The starting design is a 76-residue minibinder that rests its second and third helices against strands and loops of its target, the membrane integrity-associated transporter subunit PqiC from Rhodoferax sp. BAB1. All structures and binding changes described here are computational predictions, not experimental observations.

Target sequence: MRSLHVNKLVAWRRFFLTVPVVLLAACAALPERAPAPLRYDFGPSAAVLAQPVSGARPLLALRVQASPALDSPAMLYRLAYADAQQLRAYSQSRWAMVPAELVQQRLREGLGRQFVLPPGDVAPRLLLIELDEFSQLFSSPEQSAGLLRLRATLLQRTAGGEQLLAQRELQLQQPAASADAAGGVRALGAATDAALTELVQWLQMQR

Starting binder sequence: QDELSDEELDEALRQLRDRFLDSDDPDERQAIKRELAELADKAADSGNMEFRRAVYKLFKFFKRNDRNSSDDDDDR

The two are predicted to dock like this:
């Protein structure tokens, strides 16, 4: 009992010495923070470098909307062999912008050769794009493809409202050259360019 | 975020396989497939092709053992 005060002081000093050691060990045991994810877009387009067709080009408004599942920069994939209904995201790779904006930017670049596309929705005709699928599908660990599904609606604007002129659904699949996020980027870029080709041909038929 | 060693991954897959074979309960088998799907996500994200193939083979094994397909289809 006469050393209780000394025992408390010794116990407190031992606690003080052990606490810093435990804290240092805890800091050493913390995982390293992962690097920031890589950010991808479709890169420069050869179509942007092409000259517009000669002559007057009709006005066309373009609006791209995407399903809520695509309303983030997450790069999405599916594993068909596990569950094709599960939509997953790469942890180390992201889009530079949401898929609707990627697709809109690419479509504006390509359509601009044949149309004048104002920055807003001010034109006699509106091309509405509804993007429903924009993911990489793995059929096996080594084999994947970029999947793009969209619905294109062409509307004629009048003083009384909007008239439906035509509608088309596109489902594009392009093989990925590598079974990783970079392969998915190239495949989805190629699928978007294939969709652009189909839309240009389709719009020419709606003149 | 801890990376599992190759030996730890192999053991995890072995345990899932054994649990699947030992279970007749469809709900438990579905839970085991969900656990394997979480490993599949890590495999797809990691770039470790050996691990990705091991996960893929186990899914194929589960699909085969959920159906009597080895005897049905191709008796020829």

On binder helix 2, E38 and D41 form salt bridges with target R88, A44 lies against target Y77 and L79, and D45 hydrogen-bonds to target S91. On helix 3, M49, R52 and R53 gather around target P141, with R53 also pairing with target E142. Binder Y56 sits against target Y81, S140 and P141, and binder F59 against target Y81 and A82. Each candidate makes one replacement in the current lead, which is initially this design and changes only when predicted binding improves.

What does F59->Y do on helix 3?

Result: Predicted binding is reduced. The ring still meets target Y81 and A82. Elsewhere, the binder's A37 backbone gains a hydrogen bond to target R88, and binder A44 loses target L79. The added hydroxyl may be poorly accommodated, but the contacts do not settle the cause.

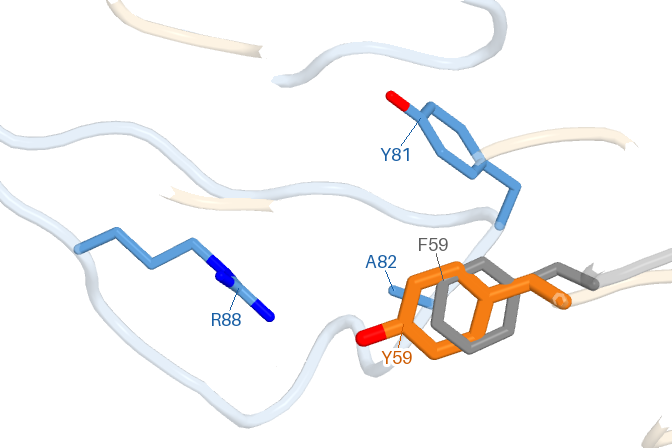
F59->Y near target Y81, A82 and R88, with the old side chain gray, the new one orange and target residues blue. In every panel, a dashed line is a polar contact in that particular model; the text goes by what most predictions agree on, which may be fewer bonds.

How does F59->L fare?

Result: This candidate is predicted to bind worse. Leucine reaches the same target residues, Y81 and A82, but its smaller, branched side chain may cover them less well than a flat ring.

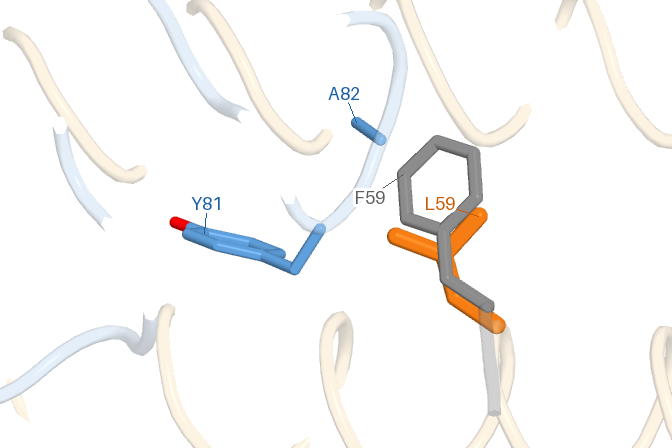
F59->L beside target Y81 and A82.

What follows from R52->W on helix 3?

Result: The predicted effect is negative. Arginine hydrogen-bonds to the target backbone at P141 and A179. With tryptophan, the binder sits differently, and W52 meets target L59, A123, P124 and R157. The bulky ring may not fit the original site.

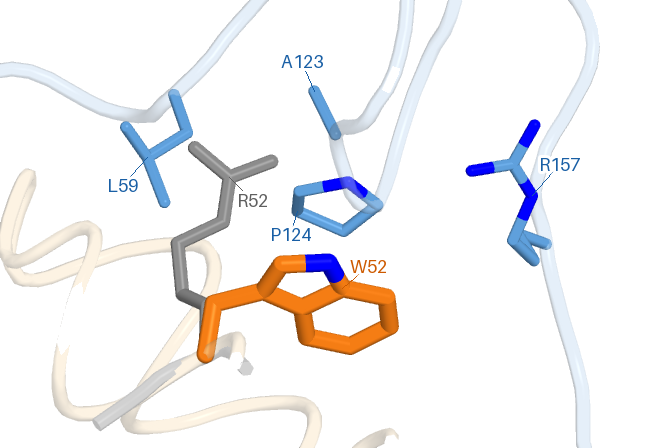
R52->W with target L59, A123, P124 and R157, the old binder laid onto the new pose.

How does A40->S on helix 2 affect the design?

Result: Predicted binding is reduced. Alanine only grazes target L79, yet with serine the binder cannot be placed reliably. A polar group beside leucine, or a less stable helix, could be responsible, but there are no dependable new contacts to judge from.

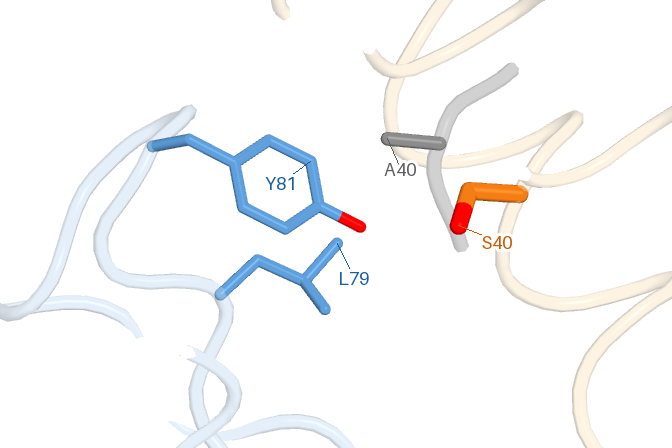
A40->S near target L79 and Y81.

What about A37->G, a turn earlier?

Result: Predicted binding is improved, and this candidate becomes the current lead. Alanine only brushes target Q86 and R88, whereas the glycine backbone hydrogen-bonds to R88. Binder A44 loses target L79. Removing the methyl may let R88 approach more comfortably, though the same contact changes accompany F59->Y, so they cannot be the whole explanation.

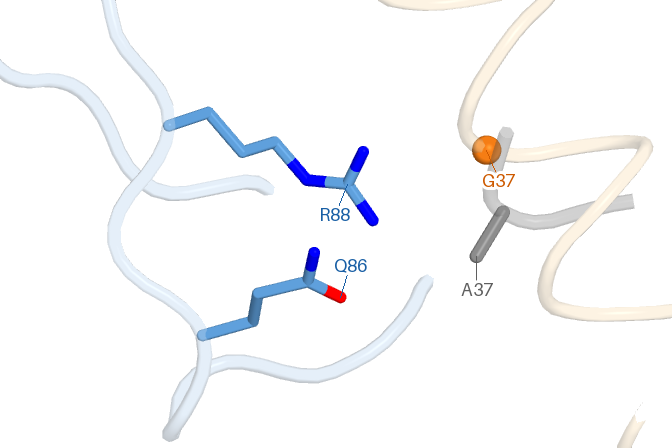
A37->G beside target Q86 and R88.

What happens with R53->N on helix 3?

Result: The design is predicted to bind worse. Arginine lies along target P141 and forms a salt bridge with E142, while the short, neutral asparagine hardly reaches either. That lost reach is a likely cause.

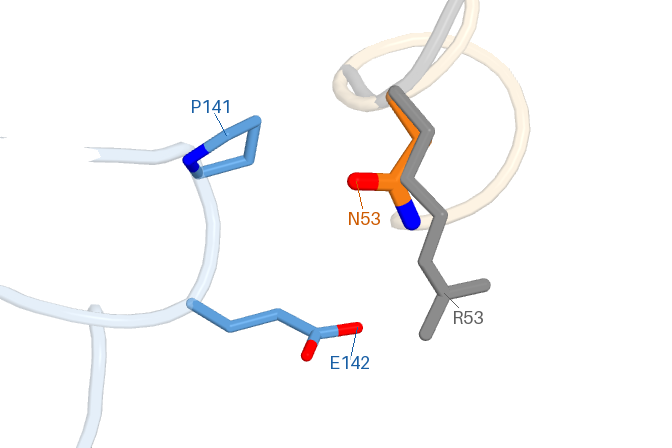
R53->N beside target P141 and E142.

What does D41->Y do on helix 2?

Result: The predicted effect is positive, and Y41 joins G37 in the current lead. Aspartate offers a salt bridge to target R88 and, at this stage, a hydrogen bond to Y77. Tyrosine instead nestles among target Y77, L79, Q86 and R88. Binder E38 regains its salt bridge with R88 and binder A44 again meets L79, while the G37 backbone bond disappears. Covering this partly nonpolar patch with a ring appears to outweigh the lost polar contacts.

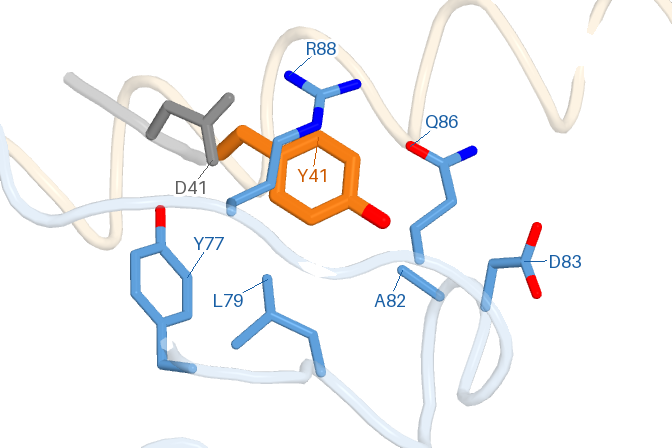
D41->Y among target Y77, L79, Q86 and R88.

How does A44->M, a turn further along, fare?

Result: This candidate is predicted to bind better, so the current lead now carries G37, Y41 and M44. Methionine keeps alanine's contacts with target Y77 and L79 and extends to Y90 and F138. Its flexible, nonpolar chain probably fills space that alanine leaves empty. Meanwhile, binder D45 loses its bond to the target S91 backbone, and binder M49 loses target E142.

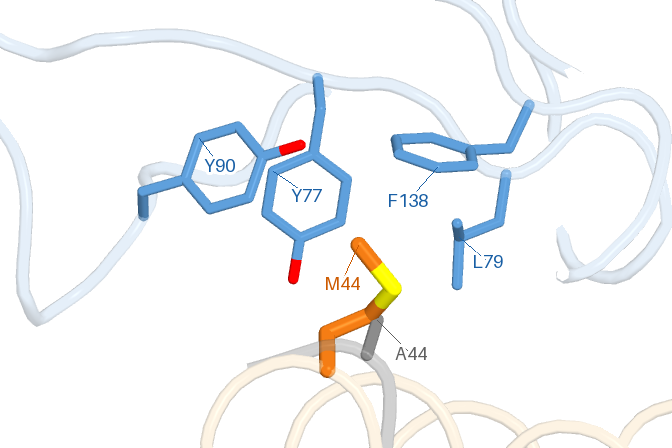
A44->M among target Y77, L79, Y90 and F138.

What follows from Y56->L on helix 3?

Result: Predicted binding is greatly reduced. Tyrosine spans target Y81, S140 and P141, and with leucine the binder has no reliable placement. This suggests that the broad ring is an anchor linking two stretches of the target, although the roles of ring and hydroxyl are not separated.

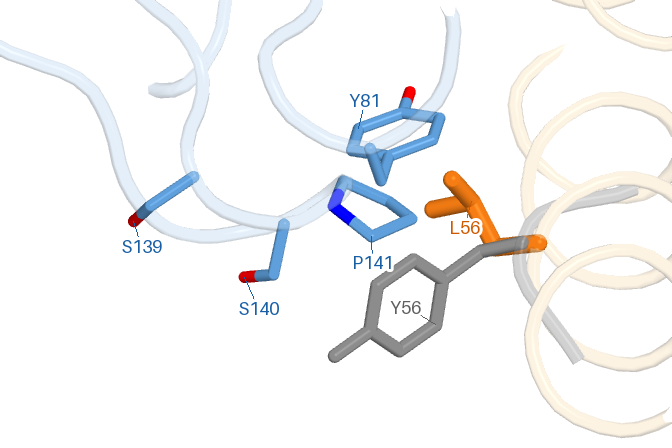
Y56->L laid onto the earlier design's pose, with target Y81, S139, S140 and P141.

How does R53->K affect the design?

Result: Predicted binding is essentially unchanged, and the current lead keeps R53. Lysine, also long and positive, preserves both the contact with target P141 and the salt bridge with E142. Binder M49 again touches E142, without evident benefit.

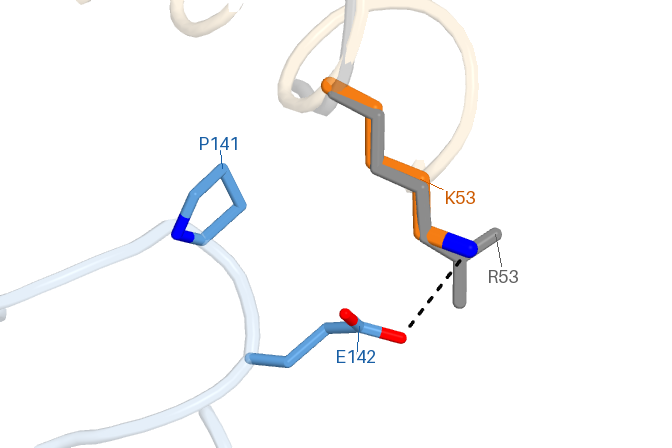
R53->K beside target P141 and E142.

What about D45->S on helix 2?

Result: The predicted effect is about neutral, so D45 stays. Aspartate hydrogen-bonds to target S91, which serine scarcely reaches. That bond seems to add little, perhaps because water can serve as a partner instead.

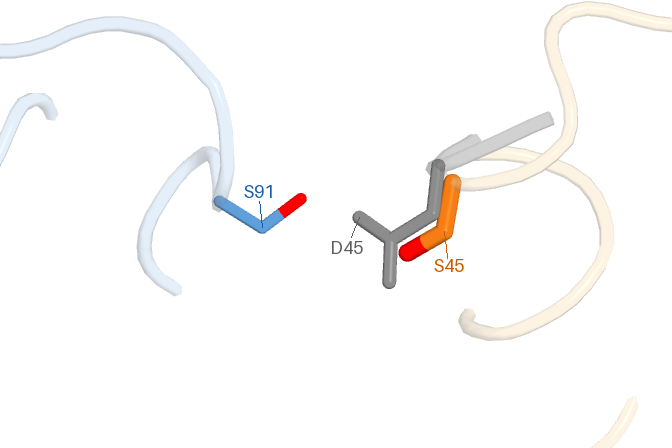
D45->S beside target S91.

What happens with E38->D on helix 2?

Result: The candidate is predicted to bind about as well, and E38 remains. The shorter acid loses the salt bridge with target R88 and finds no lasting contact, suggesting that this charge pair is dispensable.

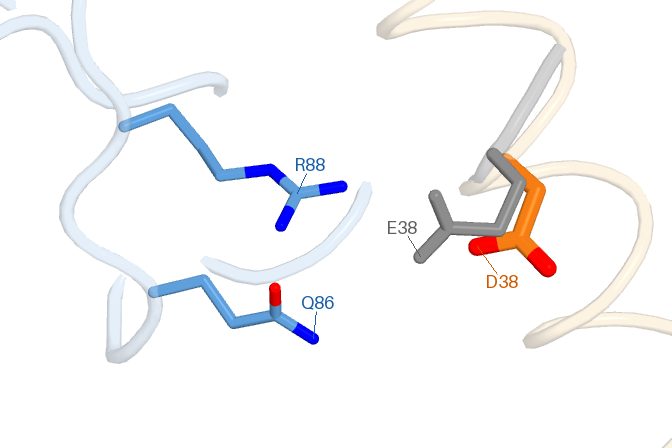
E38->D near target Q86 and R88.

What does E38->V do?

Result: Predicted binding is about the same, and valine is not adopted. It gives up the salt bridge with target R88 and makes no consistent contact itself, while binder Y41 gains a hydrogen bond to target Q86. Even the negative charge appears unnecessary here.

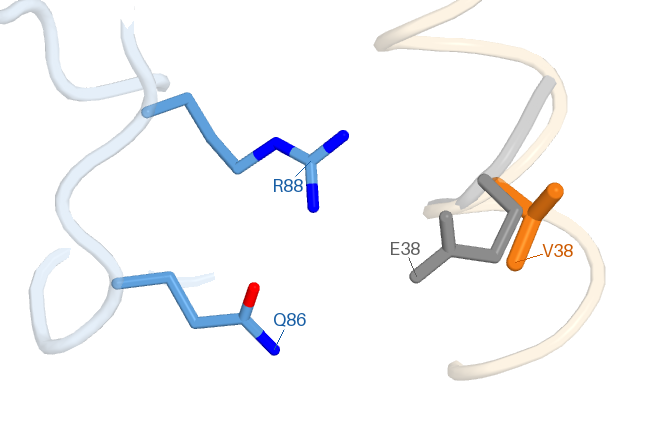
E38->V near target Q86 and R88.

How does R53->W fare?

Result: The predicted effect is roughly neutral, leaving R53 in place. Tryptophan lies against target P141 and E142, with a hydrogen bond to E142 replacing the salt bridge. Taken with lysine and asparagine, this suggests that reaching the loop with a hydrogen-bond donor matters more than charge.

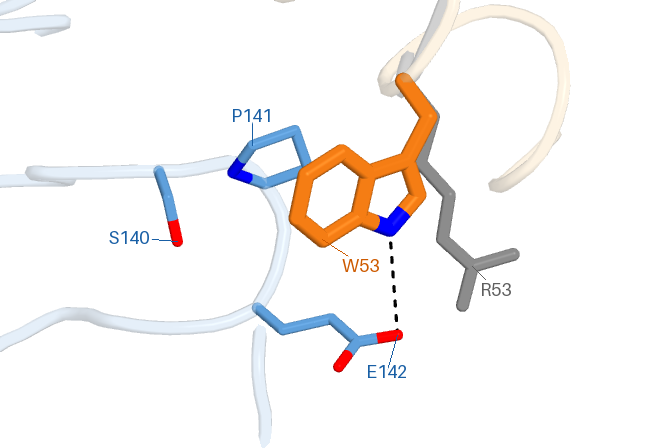
R53->W beside target S140, P141 and E142.

What follows from E38->F?

Result: Predicted binding is effectively unchanged, and the current lead retains E38. As with valine, the salt bridge to target R88 goes and binder Y41 hydrogen-bonds to target Q86. The ring finds no stable target contact, which may be why its bulk brings no gain.

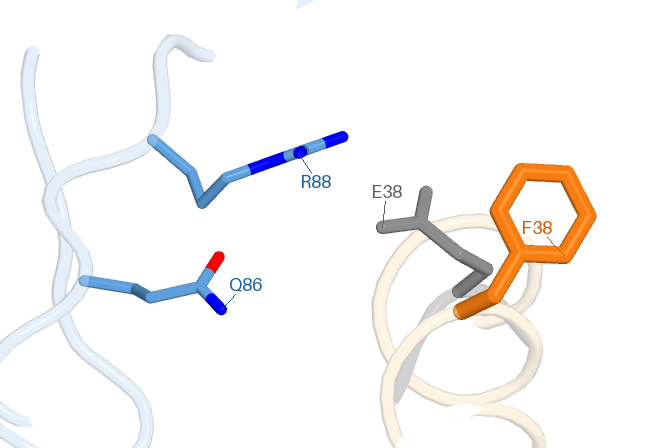
E38->F near target Q86 and R88.

How does F59->K affect the design?

Result: The predicted effect is negative. Lysine still touches target Y81 and A82, and binder Y41 now reaches A82 too. However, binder R52 loses its hydrogen bond to the target P141 backbone, and binder R53 loses contact with that proline. Together with tyrosine and leucine, this points to a preference for a wholly nonpolar ring.

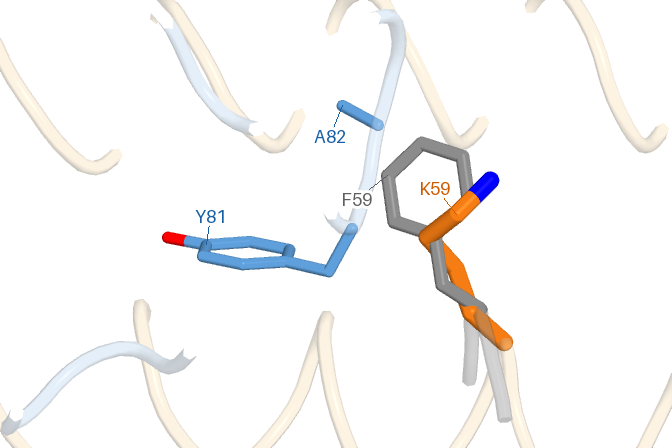
F59->K beside target Y81 and A82.

What happens with R52->L?

Result: The design is predicted to bind about equally well, and R52 stays. Leucine still leans on target P141 but cannot make arginine's hydrogen bonds to the P141 and A179 backbone. Those bonds seem optional, so tryptophan's difficulty here more likely comes from its size or shape.

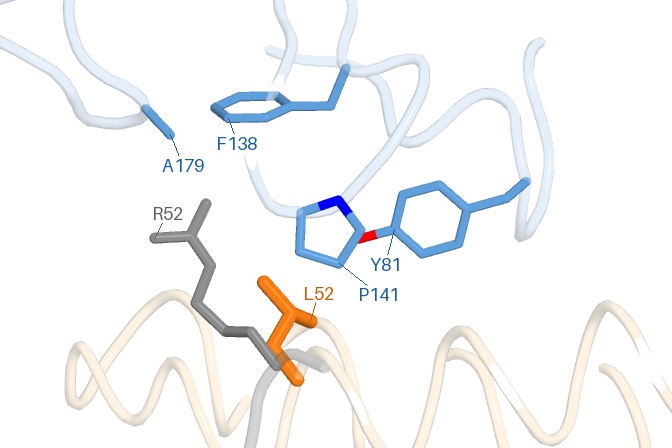
R52->L near target Y81, F138, P141 and A179.

The best design overall carries A37->G/D41->Y/A44->M. It is predicted to bind far better than the start, and its interface is modelled with confidence.

Final binder sequence: QDELSDEELDEALRQLRDRFLDSDDPDERQAIKRELGELAYKAMDSGNMEFRRAVYKLFKFFKRNDRNSSDDDDDR

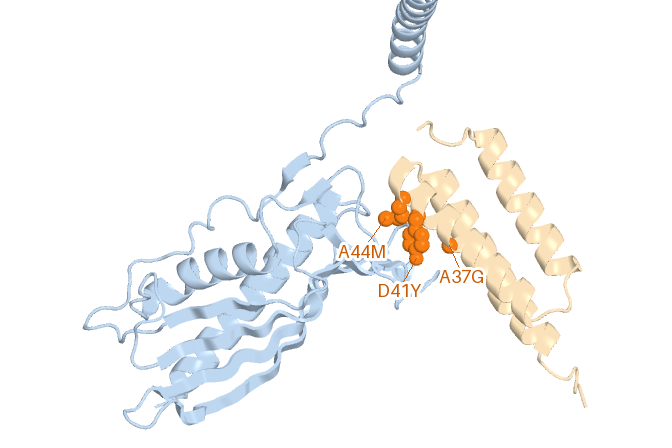
The final complex, with the target pale blue, the binder pale orange and side chains that differ from the start as orange spheres.

Against this target, the predictions favor well-fitted aromatic and nonpolar side chains. On binder helix 2, that means tyrosine at 41 against target Y77, L79, Q86 and R88, and methionine at 44 reaching target Y90 and F138, supported by glycine at 37 and alanine at 40. On helix 3, they favor tyrosine at 56 and phenylalanine at 59 around target Y81. Binder position 53 suits a long side chain able to bond with target E142, and position 52 accepts arginine or leucine against target P141. The polar contacts of binder positions 38 and 45 appear optional. The predictions argue against serine at binder position 40, tryptophan at 52, asparagine at 53, tyrosine, leucine or lysine at 59, and above all leucine at 56.